Fitting an antibody to a cyanobacterial DUF3343 protein

An aspartate sits on a loop of our target, its negative charge facing the antibody. Elsewhere, the site offers a strand with an accessible backbone and the side of a helix. The target is a DUF3343 domain-containing protein from the Cyanobacteriota/Melainabacteria group, possibly just one domain of it. Every structure here is computed, and every verdict on binding is a model's prediction, not a measurement.

The target sequence: MFNNFRNNEGPQRMRIIITFETTHKVLAAEKALKSAKEKNFRFRPTPTPPGLTDSVCGMALEILNKEQKQLIVDFLTSQQIAPQGVFEVER

The starting antibody Fv: VH: EVQLVQSGPEVKKPGASIKVSCRASGYNIKYSEITWVRQAPGQGLEWMGWINMSSGKTNSAQKFQGRVTMTTDTSTSTAYMEVRSLRSDDTAVYYCARKRIKDIENPGLDYWGQGTLVTVSS VL: DIVMTQSPLSLPVTLGQPASISCRSSRGLVNSHGFISLNWFQQRPGQSPRRLIHNASTRDSGVPDRFSGSGSRTDFTLKISRVEAEDVGVYYCMQAVEDPFTFGQGTKVEIK

Numbering runs sequentially along each chain. Antibody residues are labelled heavy or light; all others belong to the target. Each variant is compared with the baseline, the best design so far.

We begin with heavy Asn28→Leu, Lys30→Gln, Arg98→Gly and Asp103→Ser. Heavy Asn28 rests against target Gly51, heavy Lys30 has no steady partner, heavy Arg98 forms a salt bridge with that aspartate, Asp54, and heavy Asp103 lies against Phe87. The result is a large predicted loss. The model cannot place the antibody reliably, and no single change can take the blame.

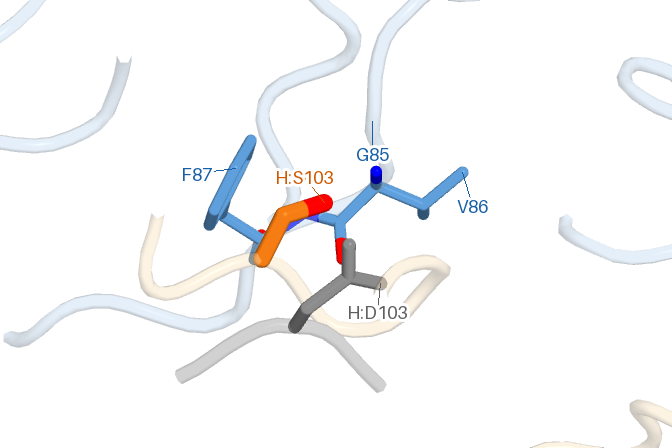
Heavy Asp103→Ser, laid onto the baseline pose near Gly85, Val86 and Phe87, with the old side chain gray, the new one orange and target residues blue. The close-ups each come from a single predicted structure, whose polar contacts are dashed; the text counts only contacts that most of the models share.

Consider light Phe35→Trp, in CDR-L1. The phenylalanine covers helix residues Lys69, Gln70 and Val73, and its backbone hydrogen-bonds to Gln70. This variant comes out ahead in the prediction and becomes the baseline. Tryptophan keeps those neighbours and reaches Val86, though the backbone bond goes, as does a bond from light Ser61 to Glu21. Its broader ring probably buries more nonpolar surface.

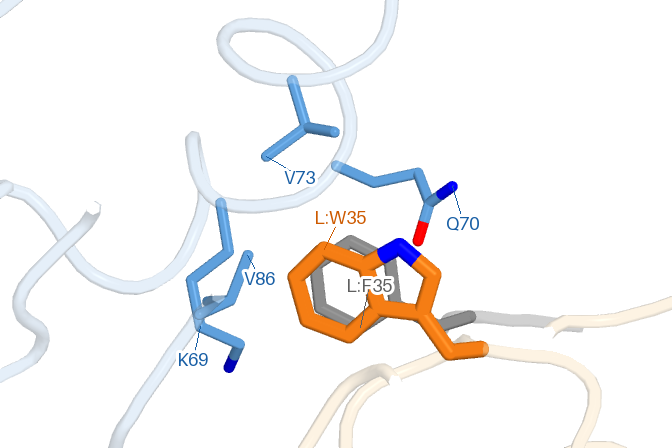
Light Phe35→Trp beside Lys69, Gln70, Val73 and Val86.

Heavy Asp103→Asn alters the CDR-H3 residue lying against Phe87. We get a predicted gain, and carry the change forward. Asparagine still touches Phe87, while a contact with Glu88 passes from heavy Lys102 to heavy Ile104. A neutral amide plausibly suits a spot beside an aromatic ring and near a glutamate better than a negative charge does.

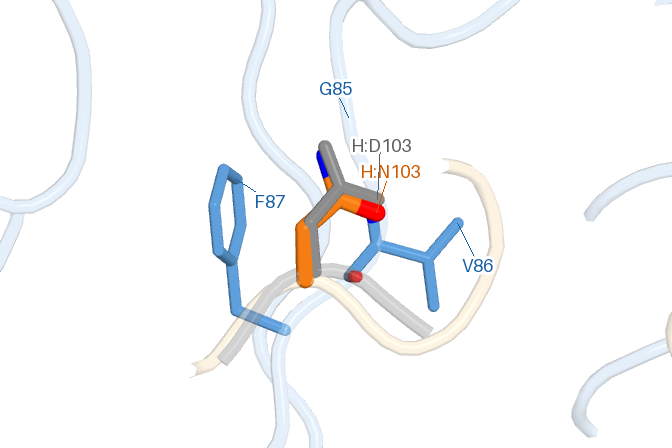
Heavy Asp103→Asn near Gly85, Val86 and Phe87.

Light Gly34→Ser replaces a residue whose backbone hydrogen-bonds to Gln70. It comes out behind in the prediction. Serine only grazes Gln70, perhaps because the loop needs glycine's flexibility to approach the helix closely.

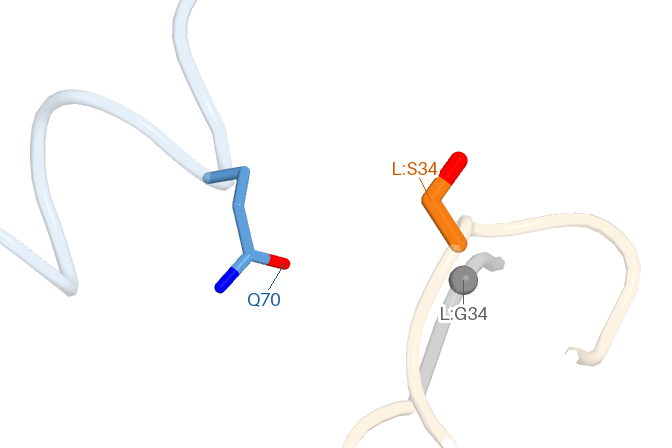
Light Gly34→Ser beside Gln70.

With heavy Arg98→Lys, we alter the salt bridge partner of Asp54 while preserving its charge. The predicted loss is large. Lysine scarcely meets Asp54, and contacts also vanish between heavy Lys102 and Val89 and between heavy Ile104 and Lys69. The shorter side chain may reach poorly in this pose, unsettling the rest of CDR-H3.

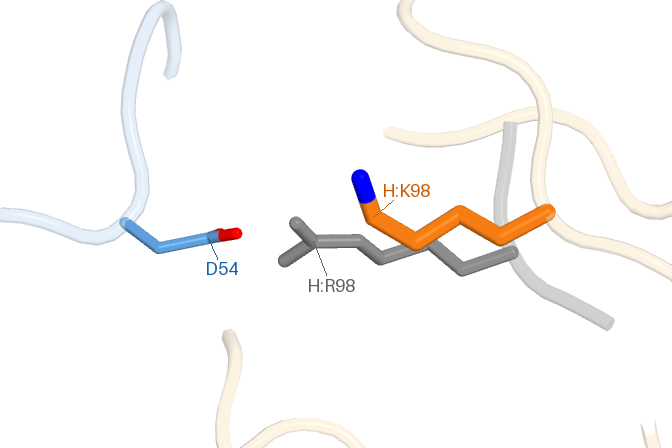
Heavy Arg98→Lys beside Asp54.

Heavy Tyr27→His involves a CDR-H1 residue that just brushes Asp54. The prediction is essentially level, so the baseline stays. Histidine is equally peripheral. Heavy Lys102 picks up Glu88, while heavy Asp110 comes near the like charge of Asp54, and these effects may cancel.

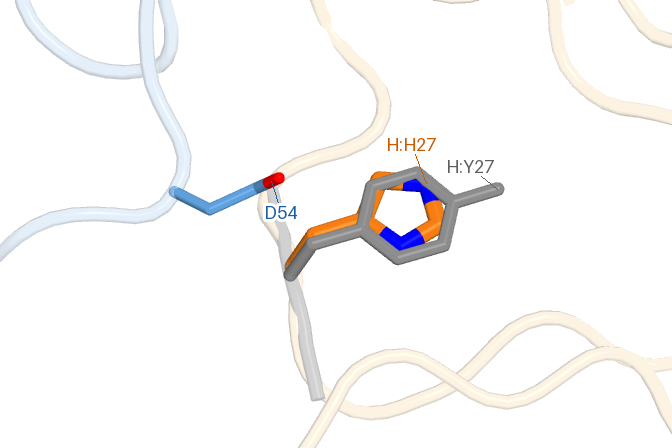
Heavy Tyr27→His near Asp54.

Heavy Asn103→Gly removes the side chain resting on Phe87. This variant falls far behind in the prediction. No dependable binding arrangement emerges; presumably glycine both gives up that contact and loosens the loop.

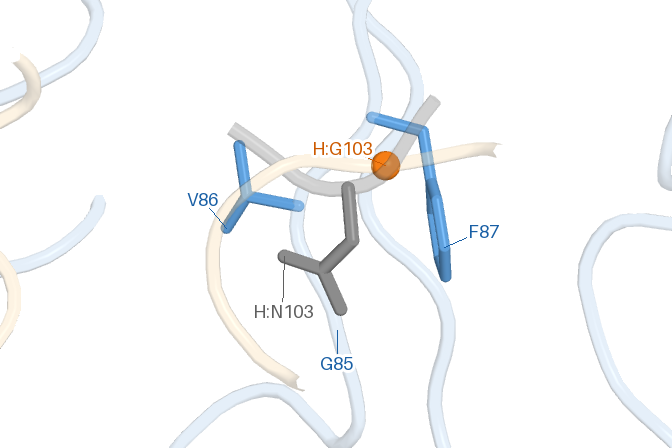
Heavy Asn103→Gly near Gly85, Val86 and Phe87.

In light His33→Phe, the original ring leans on Lys69 and hydrogen-bonds to Glu88. A large predicted loss follows. Phenylalanine touches both residues but can hydrogen-bond to neither through its ring, which suggests that this charged spot wants a polar partner.

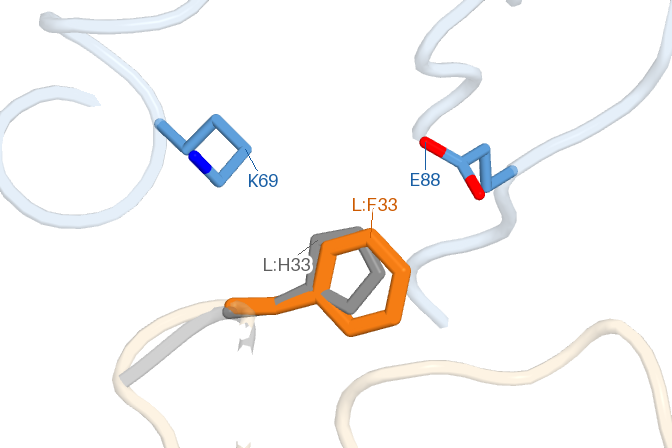
Light His33→Phe beside Lys69 and Glu88.

Heavy Glu105→Asp shortens a side chain that sits against Val86. The prediction hardly moves, and we keep the baseline. Aspartate adds contact with Gly85 and a hydrogen bond to the Val86 backbone, but heavy Ile104 lets go of Glu88, possibly an even trade.

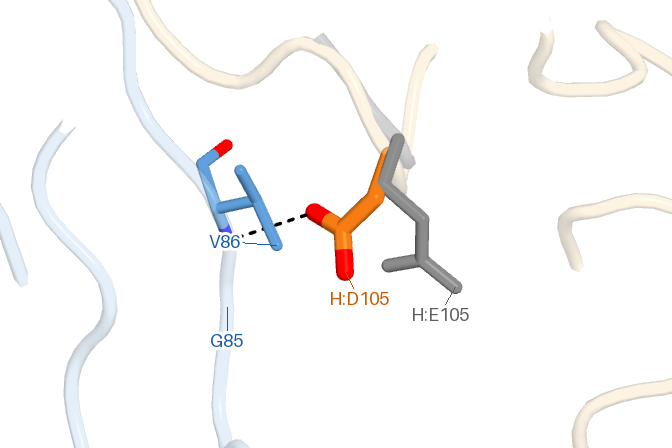
Heavy Glu105→Asp beside Gly85 and Val86.

Now take heavy Tyr31→Asn and Ile104→Tyr with light His33→Glu and Gly34→Met. Heavy Tyr31 covers Gly51 and Leu52. Heavy Ile104 nestles among Lys69, Val86 and Glu88, pairing backbones with Val86. Light His33 engages Lys69 and Glu88, and light Gly34 bonds to Gln70. The combination comes out far behind in the prediction, with no trustworthy placement. Crowding by the larger residues or repulsion from Glu88 could contribute, but we cannot separate the causes.

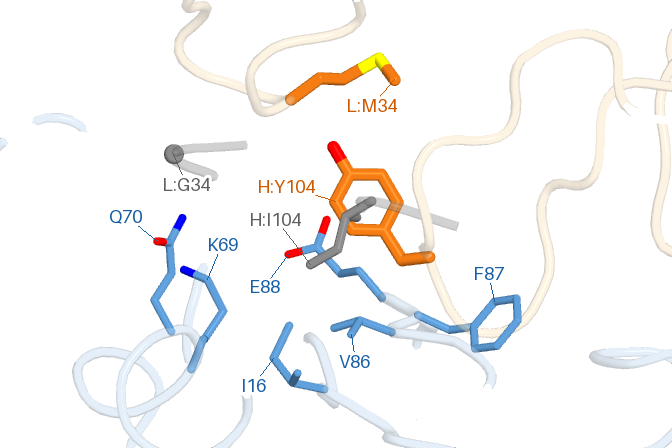
Heavy Ile104→Tyr and light Gly34→Met, laid onto the baseline pose near Ile16, Lys69, Gln70, Val86 and Glu88.

Heavy Arg100→Leu and Lys102→Tyr come as a pair. The arginine touches Thr53 and forms a salt bridge with Asp54; the lysine touches Leu52 and Val89 and pairs backbones with Glu88. Together they bring a large predicted loss. The model finds no convincing complex, so lost charge and added bulk both remain possible explanations.

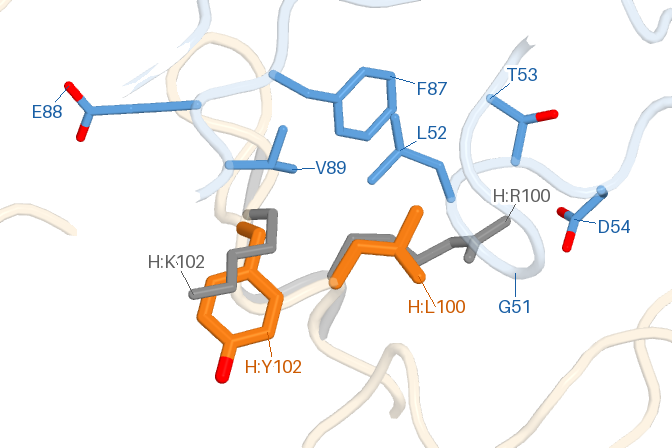
Heavy Arg100→Leu and Lys102→Tyr, laid onto the baseline pose near Leu52, Thr53, Asp54, Glu88 and Val89.

Light Trp35→Phe restores the original ring where tryptophan spans Lys69, Gln70, Val73 and Val86. That gives a predicted loss. Phenylalanine reaches Val86 here but misses Lys69, and light His33 loses its bond to Glu88. Tryptophan's advantage therefore seems to lie in overall coverage more than in Val86 alone.

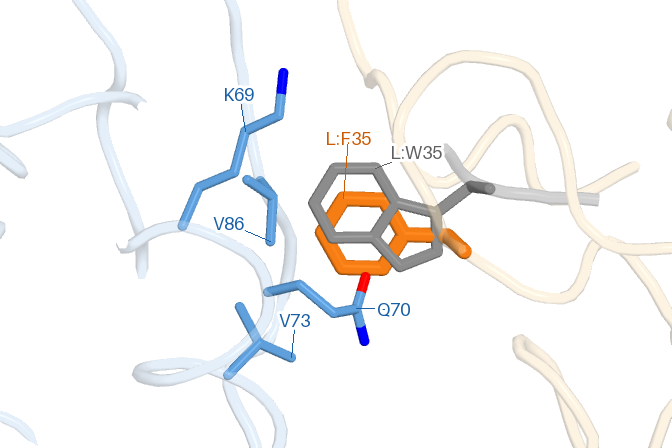
Light Trp35→Phe beside Lys69, Gln70, Val73 and Val86.

Another variant combines heavy Arg98→Phe, Arg100→Gln, Asn103→Gln and Tyr111→Trp. Both arginines form salt bridges with Asp54, the asparagine touches Phe87, and the tyrosine skims Asp54. The prediction is about even, leaving the baseline in place. The pose shifts, and neither new aromatic has a steady partner. Both glutamines contact Phe87, heavy Gln100 bonds to the Leu52 backbone, and heavy Glu105 bonds to the Val86 backbone. These contacts may compensate, so the salt bridges appear replaceable when the antibody sits differently.

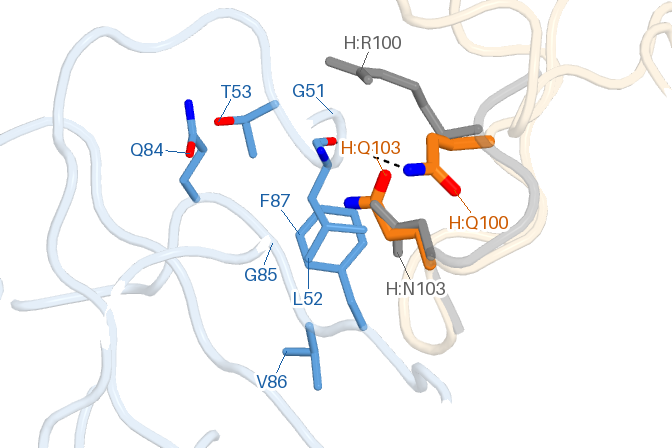
Heavy Arg100→Gln and Asn103→Gln near Leu52, Thr53, Val86 and Phe87.

Heavy Asn28→His, at the contact with Gly51, is joined by light Trp35→Phe, at the ring spanning helix and strand. The pair comes out behind in the prediction. The new histidine keeps Gly51, but phenylalanine holds only Val73 and Val86. Since that ring change is unfavorable alone, it is the likelier cause.

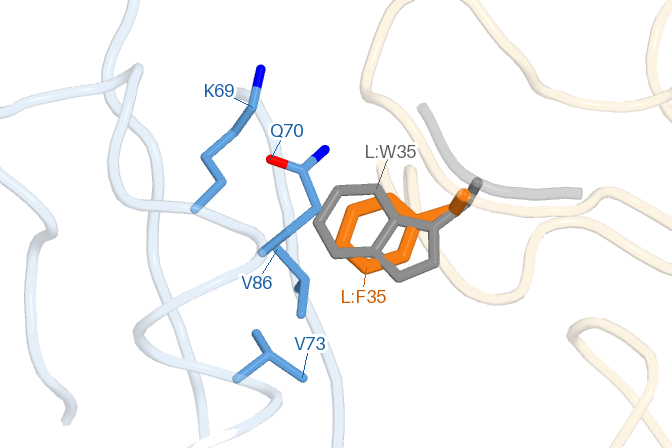
Light Trp35→Phe near Lys69, Gln70, Val73 and Val86.

We turn to heavy Lys99→Ser, Lys102→Gly and Glu105→Tyr with light Phe101→Tyr. Heavy Lys99 and light Phe101 have no steady target contact. Heavy Lys102 touches Leu52 and Val89 and pairs backbones with Glu88, while heavy Glu105 meets Val86. The set yields a predicted gain and becomes the baseline. Heavy Gly102 preserves the backbone pairing, and heavy Tyr105 spreads over Val73, Gly85 and Val86. Light Tyr101 settles against Arg6, which heavy Ser99 grazes. Heavy Arg100 also gains Phe87 and heavy Asn106 bonds to the Gln84 backbone, although light His33 releases Glu88. Wider aromatic coverage may help, but the credit belongs to the group.

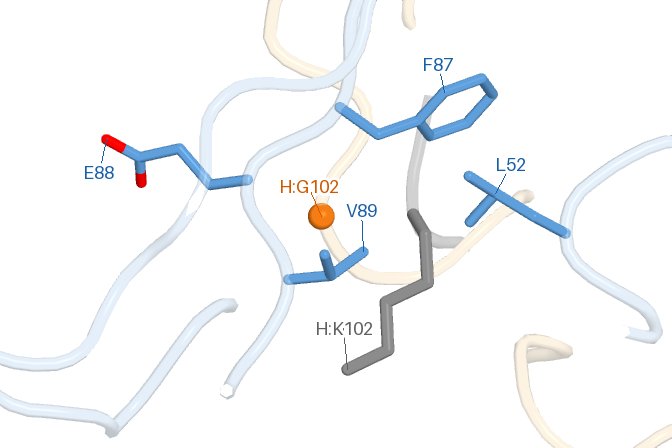
Heavy Lys102→Gly near Leu52, Phe87, Glu88 and Val89.

Heavy Asn52→Trp and light Asp60→Glu alter the CDR-H2 and CDR-L2 loops, at residues with no steady hold on the target. This variant comes out ahead in the prediction, and both changes stay. The tryptophan lies against Arg6 and heavy Lys57 bonds to the Phe5 backbone, while light Gly34 loses its bond to Gln70. Light Glu60 remains out of contact. An aromatic face suits arginine's flat, charged tip, making tryptophan the likelier contributor, though it is not tested alone.

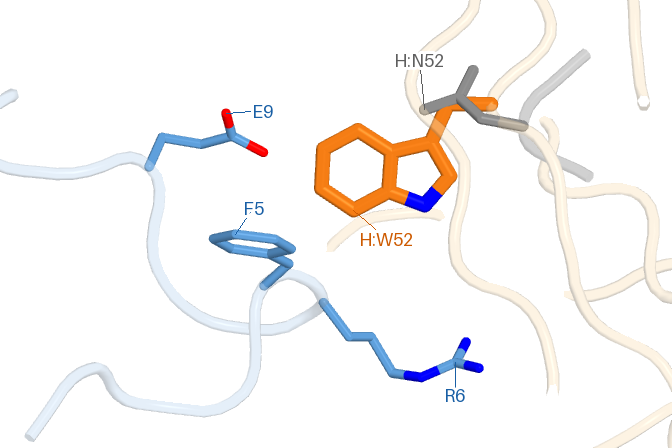
Heavy Asn52→Trp near Phe5, Arg6 and Glu9.

That variant is the best overall, a large predicted gain over the start, with a confidently modelled interface. It carries heavy Asn52→Trp, Lys99→Ser, Lys102→Gly, Asp103→Asn and Glu105→Tyr, plus light Phe35→Trp, Asp60→Glu and Phe101→Tyr.

Its sequences: VH: EVQLVQSGPEVKKPGASIKVSCRASGYNIKYSEITWVRQAPGQGLEWMGWIWMSSGKTNSAQKFQGRVTMTTDTSTSTAYMEVRSLRSDDTAVYYCARSRIGNIYNPGLDYWGQGTLVTVSS VL: DIVMTQSPLSLPVTLGQPASISCRSSRGLVNSHGWISLNWFQQRPGQSPRRLIHNASTRESGVPDRFSGSGSRTDFTLKISRVEAEDVGVYYCMQAVEDPYTFGQGTKVEIK

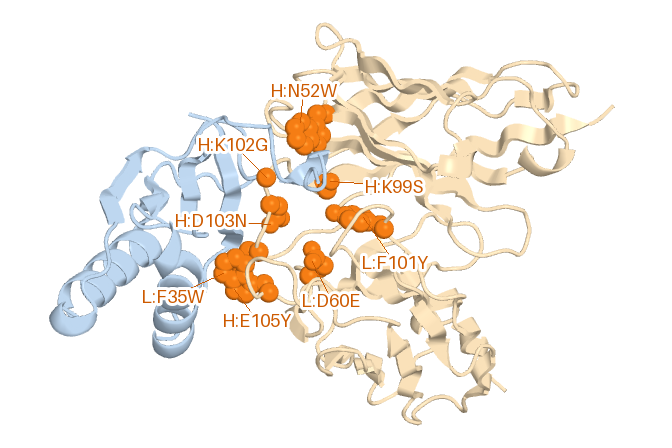
The final complex, with the target pale blue, the antibody pale orange and side chains that differ from the start as orange spheres.

So what does this target want? The predictions favor a CDR-H3 that pairs backbones with Glu88 and Val86 through heavy positions 102 and 104, with a neutral amide at heavy 103 against Phe87. They favor tryptophan at light 35 across the helix and strand, polar histidine at light 33 near Lys69, and glycine at light 34. In this pose, Asp54 is best served by arginines at heavy 98 and 100, though a shifted pose does about as well without them.

With support only from combined changes, the predictions also favor tyrosine at heavy 105 over Val73 and Val86, and aromatics at heavy 52 and light 101 around Arg6, which forms modelled salt bridges with heavy Glu33 and light Asp99. They argue against lysine at heavy 98, glycine at heavy 103, serine at light 34, and phenylalanine at light 33 or 35.